The target is a putative transcriptional regulator from bacteria, or possibly one domain of it. The site is a mixed hydrophobic and charged surface formed by several helices and their adjoining loops.

Target sequence: MEAVREPAPVAKPARGSKKSRARSRSGIEPNNVRKLRQEAMMSKAELARRAGVSPLTIDRVEAGCPCRMDTKRKILEALGLKPSARAEVWPDIDAQS

Starting antibody Fv: VH: EVQLVQSGAEVKKPGESLRISCKGSGYNNNNYYSEWVRQMPGKGLEWMGDISLEVSFKNYSPSFQGHVTISADKSISTAYLQWSSLKASDTAMYYCARTERPRNSHAEYWGQGTLVTVSS VL: DIVMTQTPLSLPVTPGEPASISCKSSQSLFDDFLGKDSLTWYLQKPGQSPQLLIYWASNRASGVPDRFSGSGSGTDFTLKISRVEAEDVGVYYCQNEYKRRQTFGQGTKLEIK

Structure prediction before any mutation:
Amino acid sequence: MEAVREPAPVAKPARGSKKSRARSRSGIEPNNVRKLRQEAMMSKAELARRAGVSPLTIDRVEAGCPCRMDTKRKILEALGLKPSARAEVWPDIDAQS
Amino acid sequence: EVQLVQSGAEVKKPGESLRISCKGSGYNNNNYYSEWVRQMPGKGLEWMGDISLEVSFKNYSPSFQGHVTISADKSISTAYLQWSSLKASDTAMYYCARTERPRNSHAEYWGQGTLVTVSS
Amino acid sequence: DIVMTQTPLSLPVTPGEPASISCKSSQSLFDDFLGKDSLTWYLQKPGQSPQLLIYWASNRASGVPDRFSGSGSGTDFTLKISRVEAEDVGVYYCQNEYKRRQTFGQGTKLEIK
Repeated sequence: MEAVREPAPVAKPARGSKKSRARSRSGIEPNNVRKLRQEAMMSKAELARRAGVSPLTIDRVEAGCPCRMDTKRKILEALGLKPSARAEVWPDIDAQS
Repeated sequence: EVQLVQSGAEVKKPGESLRISCKGSGYNNNNYYSEWVRQMPGKGLEWMGDISLEVSFKNYSPSFQGHVTISADKSISTAYLQWSSLKASDTAMYYCARTERPRNSHAEYWGQGTLVTVSS
Repeated sequence: DIVMTQTPLSLPVTPGEPASISCKSSQSLFDDFLGKDSLTWYLQKPGQSPQLLIYWASNRASGVPDRFSGSGSGTDFTLKISRVEAEDVGVYYCQNEYKRRQTFGQGTKLEIK
């Protein structure tokens, strides 16, 4: 009998929706999005709605996946933070520019 | 319409504590910054610091770091400026100001000012 | 911190004549992340709170007459009043936001001759 039934999680789905901006897969972008969201008593779904992004985008960002500057602007505003406070969320953001 | 109402004028002695307030109305959420600006008699405007009401992140001007405390109570849309020990040089008009949105680098709304007089 | 320098500090003007105020910063105020120059102009009329005139260097705030215009970029900014009126009397301040801090210029007192 069998086996474990599990599809390969490595399926490379049609990645066209986000891939035009992706860098090398080696990038990790530490941030405080989860901490700040929780301090503001927001669910991931609420933050996603405020920012105009998917909840999956919030999951990925909180896990340290890099995101585009446009996504960073949306998340900053949804957290109630000025663009000038961006280093409070992404500590290395201005070192990379 | 957003309105900012500050607490009334204060007359204090050196060494006393003080907290002044800035209550906003007309906002539907806490998604903005509140700022404090000092104007000493006959002088220009000085930015003291700001706070995000949503996440309570603060920044202070170096000139005021450690001398004042900025805080907020988002449940009543109110920001505070506080001294633990006033000095005569704290005599000034204090304005609160707020952005309409967090991304604005500029303050659209200003309170009426709170005159603080510190004298022996 | 950024130093903001306004000139002139005192500006007597005949009504109906133009006025021009310069604001220079010690560093560029262009924020690549925001895509704008973080330079604001305020007017404080006698006995009043400051009021917003111009934001992001050149955008007029709501209700500000079109005789007010802002221009410039980077480190050099100008506020112009095409035709000064008596109600324009007061102190004009430029202000920047750089990183997490803000700085006002010294102010320009505009008064009627």

Binder residues are marked HC (heavy chain) or LC (light chain), and unmarked residues belong to the target. Numbering runs sequentially along each chain. Each trial is compared with the baseline, the best design so far. All structures and outcomes here are computed predictions, with no experimental measurement behind them.

## Trial 1: LC Arg100→Thr

LC Arg100, in CDR-L3, packs against Glu88 and forms a salt bridge with it. With threonine there, the modelled interface is about as good as before, and the baseline stays. The shorter side chain rests on Ser84 instead, so the salt bridge appears dispensable.

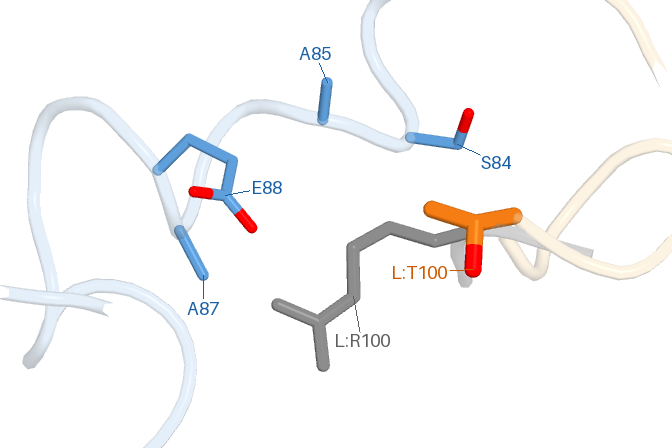
LC Arg100→Thr near Ser84 and Glu88, with the old side chain gray, the new one orange and target residues blue. Only one of the repeated predictions is pictured each time, with dashes for its possible hydrogen bonds; some don't hold up in repeat predictions, and the text doesn't count them.

## Trial 2: HC Pro102→Ser and HC Arg103→Glu

In CDR-H3, HC Pro102 lies against Glu77, Gly80 and Leu81, while HC Arg103 forms a salt bridge with Glu77. The predicted effect of changing both is neutral, and neither is kept. The new residues only graze Pro83, but LC Glu97 gains contact with Lys82, which may offset the losses.

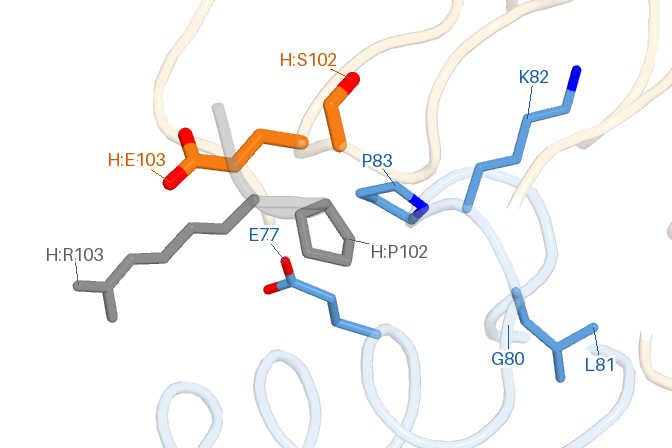
HC Pro102→Ser and HC Arg103→Glu, with Glu77 and Gly80 through Pro83.

## Trial 3: HC Phe57→Lys

HC Phe57, in CDR-H2, touches Leu36, Leu81 and Glu88. The lysine variant is predicted to bind about as tightly and is not adopted. It retains only Leu81. Elsewhere, LC Arg100 picks up Ala85 and HC Arg103 loses its salt bridge to Glu77. The aromatic ring seems to contribute little.

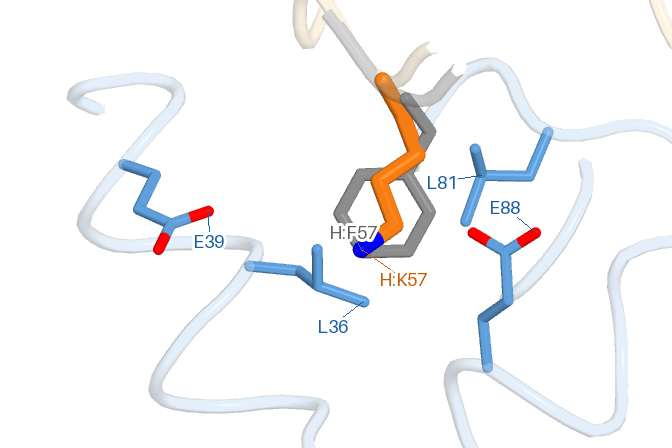
HC Phe57→Lys beside Leu36, Leu81 and Glu88.

## Trial 4: HC Tyr33→Asn

HC Tyr33, in CDR-H1, sits against Leu81 and Lys82. Asparagine leaves the predicted stability essentially unchanged, so the baseline stands. It touches only Lys82, and HC Pro102 also loses Leu81, while HC Glu54 gains Leu79. A smaller, neutral side chain apparently suffices here.

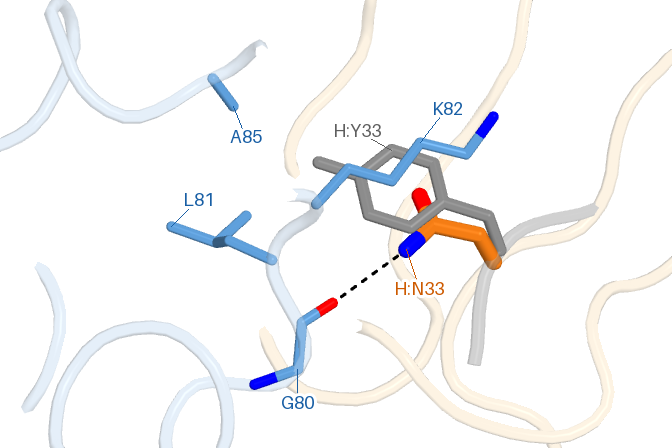
HC Tyr33→Asn next to Leu81 and Lys82.

## Trial 5: HC Ser52→Glu

HC Ser52, in CDR-H2, hydrogen-bonds to the backbone of Gly80. With glutamate, the modelled interface deteriorates sharply, and the change is dropped. The new side chain presses on Gly80 without that bond, HC Val55 loses Leu81, and HC Arg103 loses its salt bridge to Glu77. A long, charged residue probably fits poorly so near the target backbone.

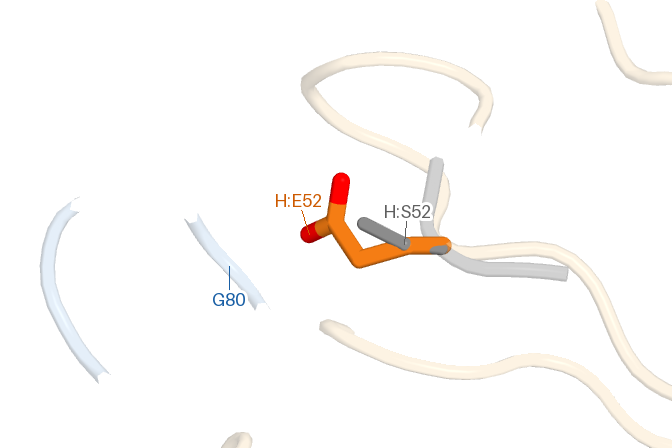
HC Ser52→Glu at Gly80, with the old binder overlaid on the new pose.

## Trial 6: HC Pro102→Arg and LC Phe33→Leu

HC Pro102 contacts Glu77, Gly80 and Leu81. LC Phe33, in CDR-L1, nestles among Met69, Lys72, Arg73, Leu76, Pro83, Arg86 and Ile93, and its backbone hydrogen-bonds to Arg73. The pair of changes is predicted to destabilize the complex and is discarded.

The arginine merely brushes Glu77, and the leucine loses Lys72, Leu76, Ile93 and the hydrogen bond. HC Val55 also leaves Leu81, although LC Asp32 gains a salt bridge to Arg86. Poorer filling of the pocket is a plausible cause, but either change could be responsible.

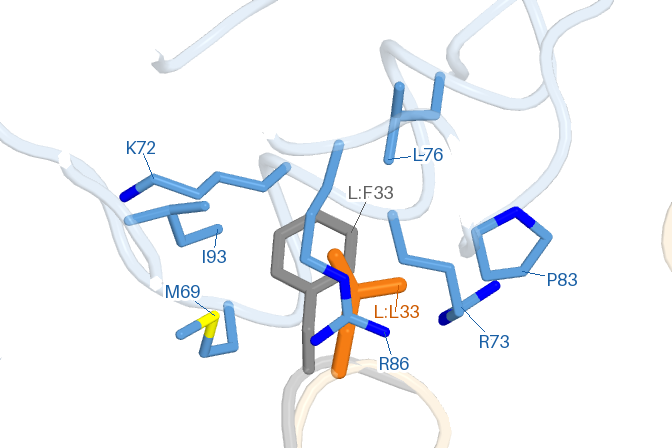
LC Phe33→Leu among Met69, Arg73, Leu76 and Ile93, with the old binder overlaid on the new pose.

## Trial 7: HC Phe57→Leu and LC Leu34→Tyr

HC Phe57 touches Leu36, Leu81 and Glu88, and LC Leu34, in CDR-L1, rests on Pro83. Together the changes have no clear predicted effect and are not retained. HC Leu57 gives up Leu36, which HC Val55 takes over. LC Tyr34 adds Arg73, and HC Glu54 reaches Ala40. HC Ser105 gains Pro83 as LC Phe33 loses it. The packing seems mostly redistributed.

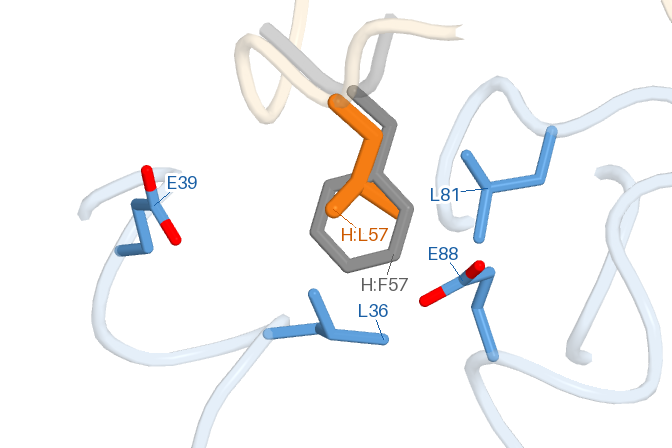
HC Phe57→Leu near Leu36, Leu81 and Glu88.

## Trial 8: HC Arg103→Trp and LC Phe33→Glu

HC Arg103 pairs with Glu77, and LC Phe33 occupies the pocket lined by Met69, Leu76 and Ile93. The predicted effect is strongly negative, and both changes are dropped. The complex cannot be modelled with confidence, so new contacts are unknown. Burying a charge in that partly hydrophobic pocket is likely costly, though the bulky tryptophan may also contribute.

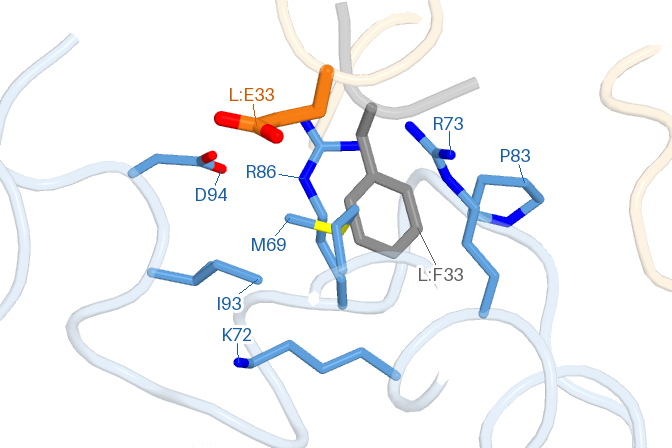
LC Phe33→Glu, with Met69, Arg73, Arg86 and Ile93.

## Trial 9: LC Leu34→Val

LC Leu34 contacts only Pro83. With valine the modelled interface improves, and this design becomes the baseline. Valine touches the same proline, so the contacts do not explain the gain. Its compact, branched shape may suit the loop better.

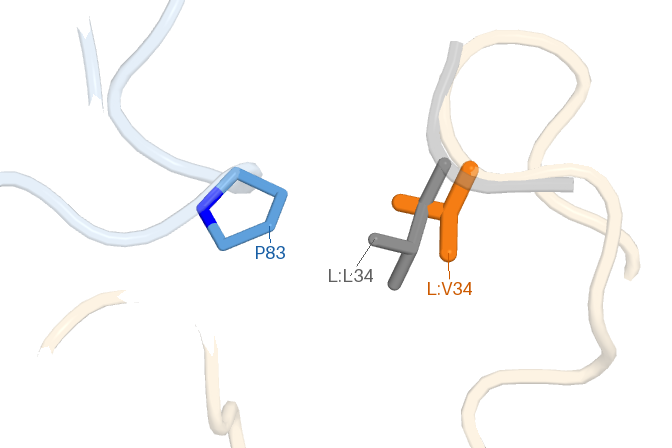
LC Leu34→Val at Pro83, with the old binder overlaid on the new pose.

## Trial 10: HC Ser105→Gln

HC Ser105, in CDR-H3, makes no consistent contact with the target. Glutamine is predicted to stabilize the complex and is carried forward. It lies along Lys82, Pro83 and Ser84 and hydrogen-bonds to the Ser84 backbone. The longer side chain probably spans a gap, bringing its amide to an available backbone partner.

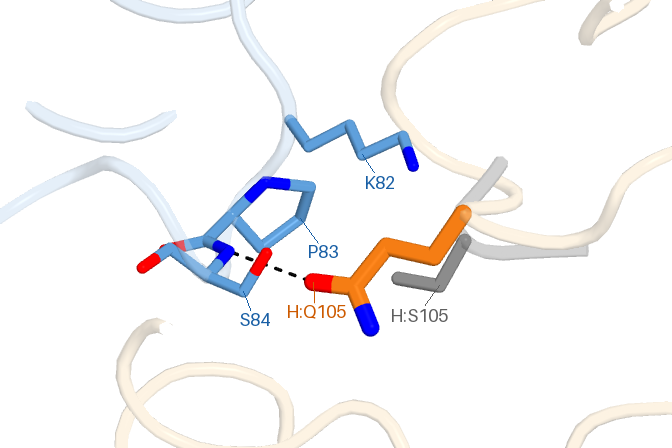
HC Ser105→Gln alongside Lys82, Pro83 and Ser84.

## Trial 11: LC Phe33→Ile

LC Phe33 still fills its pocket, reaching Leu76 and Ile93 and bonding through its backbone to Arg73. The isoleucine variant is predicted to bind much more weakly and is set aside. Those interactions disappear, as does a salt bridge from HC Arg101 to Glu77, while LC Asp32 gains one to Arg86. Hydrophobicity alone seems insufficient, and the pocket probably needs the reach and flat shape of a ring.

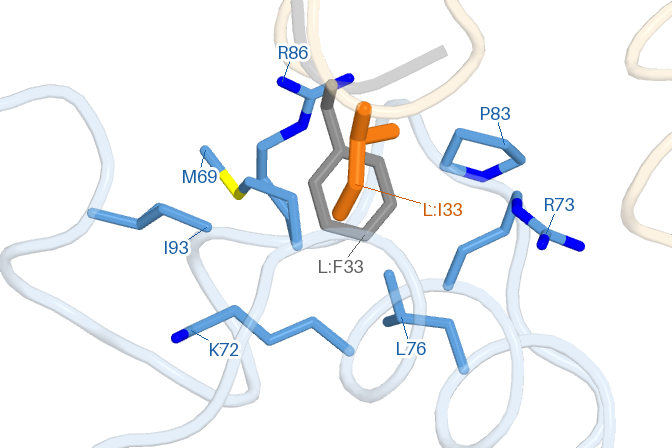
LC Phe33→Ile among Arg73, Leu76 and Ile93, with the old binder overlaid on the new pose.

## Trial 12: HC Ser52→Ala

This change removes the hydroxyl from HC Ser52, which bonds to the Gly80 backbone. The predicted effect is negligible, and serine stays. Alanine makes only faint contact with Gly80 and Leu81. Since the hydrogen bond can be spared, the glutamate in trial 5 more likely suffered from its size or charge.

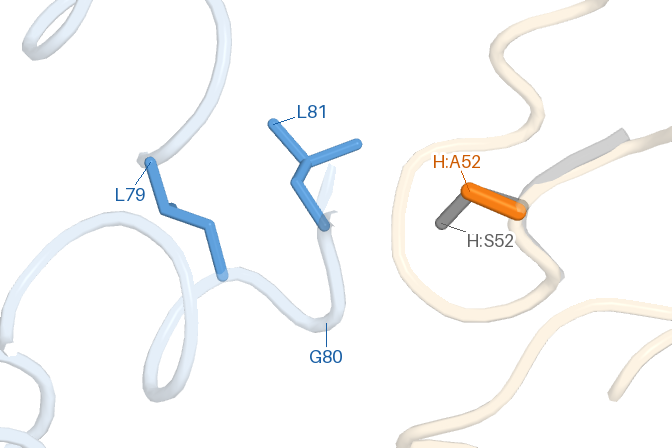
HC Ser52→Ala near Leu79, Gly80 and Leu81.

## Trial 13: HC Tyr33→Lys

HC Tyr33 packs against Leu81 and Lys82. With lysine the modelled interface deteriorates, so the baseline holds. Both contacts persist and HC Val55 gains Ala40 and Leu79, but LC Glu97 loses a hydrogen bond to Ser84. Given that neutral asparagine is tolerated, a positive charge beside Lys82 is the likely problem.

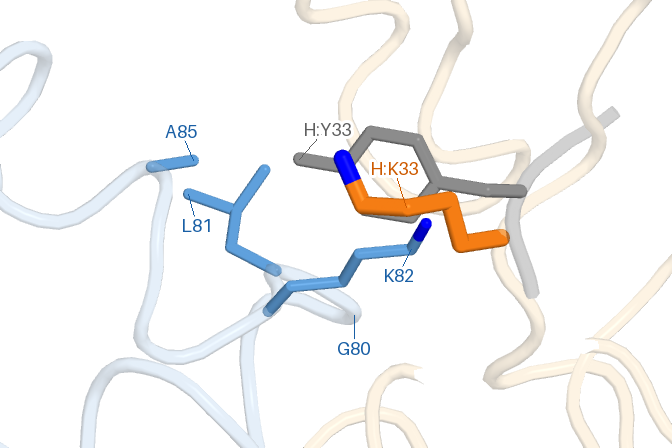
HC Tyr33→Lys beside Leu81 and Lys82.

## Trial 14: LC Glu97→Leu

In the baseline, LC Glu97 of CDR-L3 forms a salt bridge with Lys82 and a hydrogen bond with Ser84. Leucine leaves predicted binding about level and is not kept. It only skims Ser84. The HC Asn31 bond to Gly80 and the HC Arg103 bridge to Glu77 also go. LC Lys99 may compensate, gaining a backbone hydrogen bond to Ser84 and a salt bridge to Asp94.

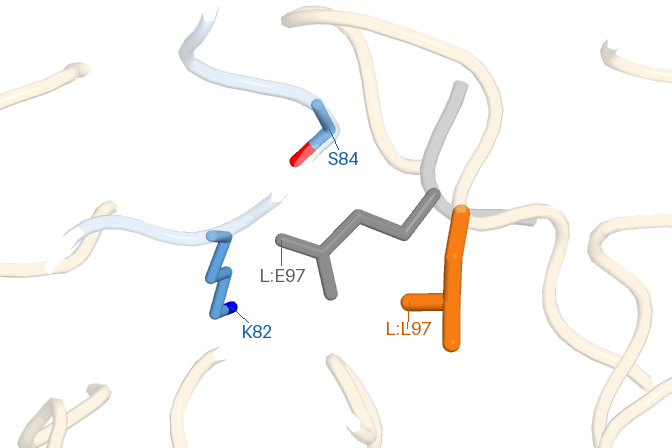
LC Glu97→Leu with Lys82 and Ser84.

## Trial 15: HC Tyr33→Ser

Serine replaces the HC Tyr33 ring that covers Leu81 and Lys82. The modelled interface holds steady, and the baseline is unchanged. Serine touches only Lys82, while HC Val55 gains Leu79 and HC Pro102 gains Glu77. LC Glu97 again loses its bond to Ser84, which points to charge, more than that lost bond, as the trouble in trial 13.

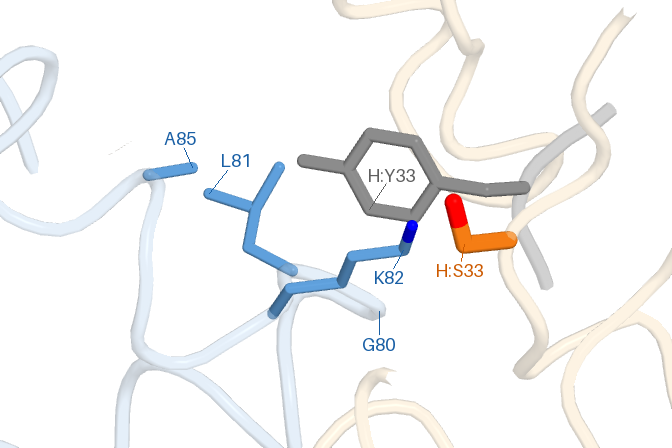
HC Tyr33→Ser close to Leu81 and Lys82.

## Trial 16: HC Glu54→Leu and HC Phe57→Leu

In CDR-H2, HC Glu54 touches Met42 and forms a salt bridge with Arg50, while HC Phe57 now contacts Leu36 and Glu88. The double variant is predicted to bind more tightly and becomes the baseline.

HC Leu54 settles on Ala40 and Leu79, HC Leu57 keeps Glu88, and HC Thr99 and HC Pro102 gain Lys82. HC Asn31 and HC Ser52 lose their bonds to Gly80, and HC Arg101 its bridge to Glu77. Hydrophobic packing may outweigh these polar losses, but neither change is tested alone, so the credit belongs to the pair.

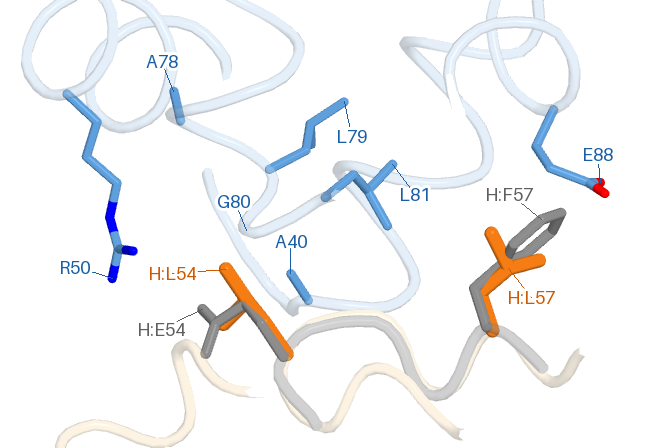
HC Glu54→Leu and HC Phe57→Leu, with Ala40, Arg50, Leu79 and Glu88.

## Trial 17: LC Asp32→Ser and LC Ser38→Trp

In CDR-L1, LC Asp32 grazes Arg73 and LC Ser38 has no lasting target contact. The predicted effect is neutral, and neither change is adopted. The serine makes no steady contact, while the tryptophan reaches Pro83. Extra bulk may add little against a proline that is already well covered.

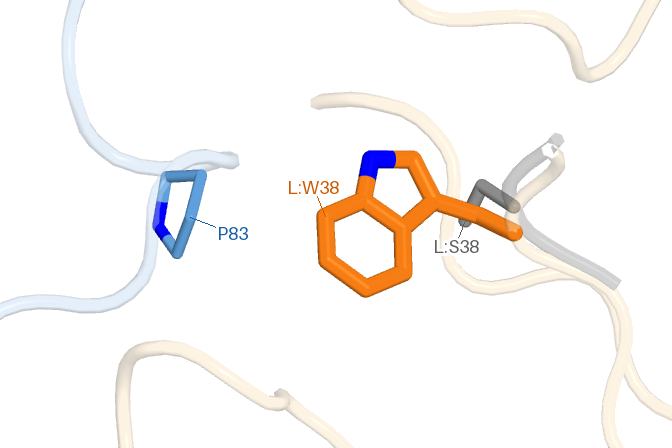
LC Ser38→Trp next to Pro83.

## Trial 18: LC Phe33→Tyr and LC Glu97→Asp

LC Phe33 sits in its pocket, and LC Glu97 packs against and bonds to Lys82 and Ser84. Predicted stability is much the same after both changes, so the baseline remains. Tyrosine preserves the pocket contacts apart from Lys72, and aspartate keeps the salt bridge and hydrogen bond with less packing. LC Arg100 gains Ala85, and LC Lys99 comes near the like-charged Arg86. Retaining the ring and the acid probably explains the tolerance.

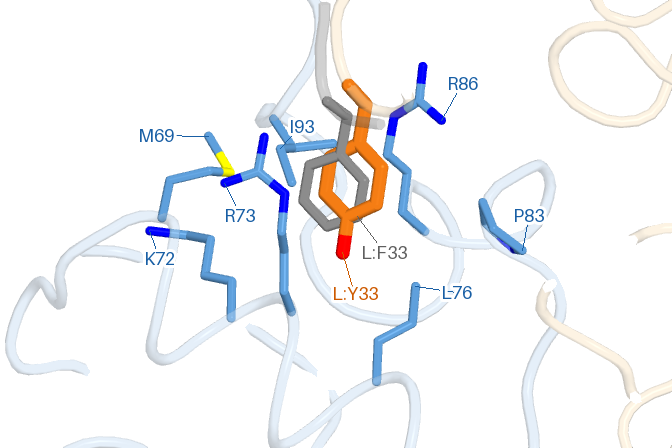
LC Phe33→Tyr among Met69, Arg73, Leu76 and Ile93.

## The final design

The best design is that of trial 16, carrying LC Leu34→Val, HC Ser105→Gln, HC Glu54→Leu and HC Phe57→Leu. Its interface is modelled with confidence, and it is predicted to bind far more tightly than the starting design.

Final sequence: VH: EVQLVQSGAEVKKPGESLRISCKGSGYNNNNYYSEWVRQMPGKGLEWMGDISLLVSLKNYSPSFQGHVTISADKSISTAYLQWSSLKASDTAMYYCARTERPRNQHAEYWGQGTLVTVSS VL: DIVMTQTPLSLPVTPGEPASISCKSSQSLFDDFVGKDSLTWYLQKPGQSPQLLIYWASNRASGVPDRFSGSGSGTDFTLKISRVEAEDVGVYYCQNEYKRRQTFGQGTKLEIK

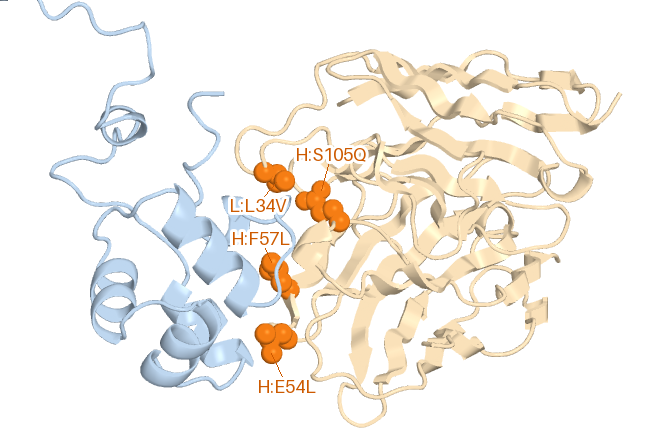
The final complex, with the target pale blue, the binder pale orange and side chains that differ from the start as orange spheres.

## What the target wants

The predictions favor an aromatic ring at LC position 33, filling the pocket around Met69, Arg73, Leu76 and Ile93. Next to it, they favor a compact valine at LC position 34, against Pro83.

The loop from Gly80 to Ser84 is the other center of the interface. Glutamine is favored at HC position 105, where it reaches the Ser84 backbone. Lys82 is met by HC Glu35, HC Asp50 and LC Glu97. The last is replaceable, while the heavy-chain acids are never varied, so their importance is inferred. HC position 52 suits a small residue and HC position 33 a neutral one. Leucines at HC positions 54 and 57 are favored as a pair, with the former covering Ala40 and Leu79.

The salt bridges to Arg50, Glu77 and Glu88 appear expendable. The predictions argue against aliphatic or acidic replacements for LC Phe33, a long charged side chain against Gly80, and a positive charge at HC position 33 beside Lys82.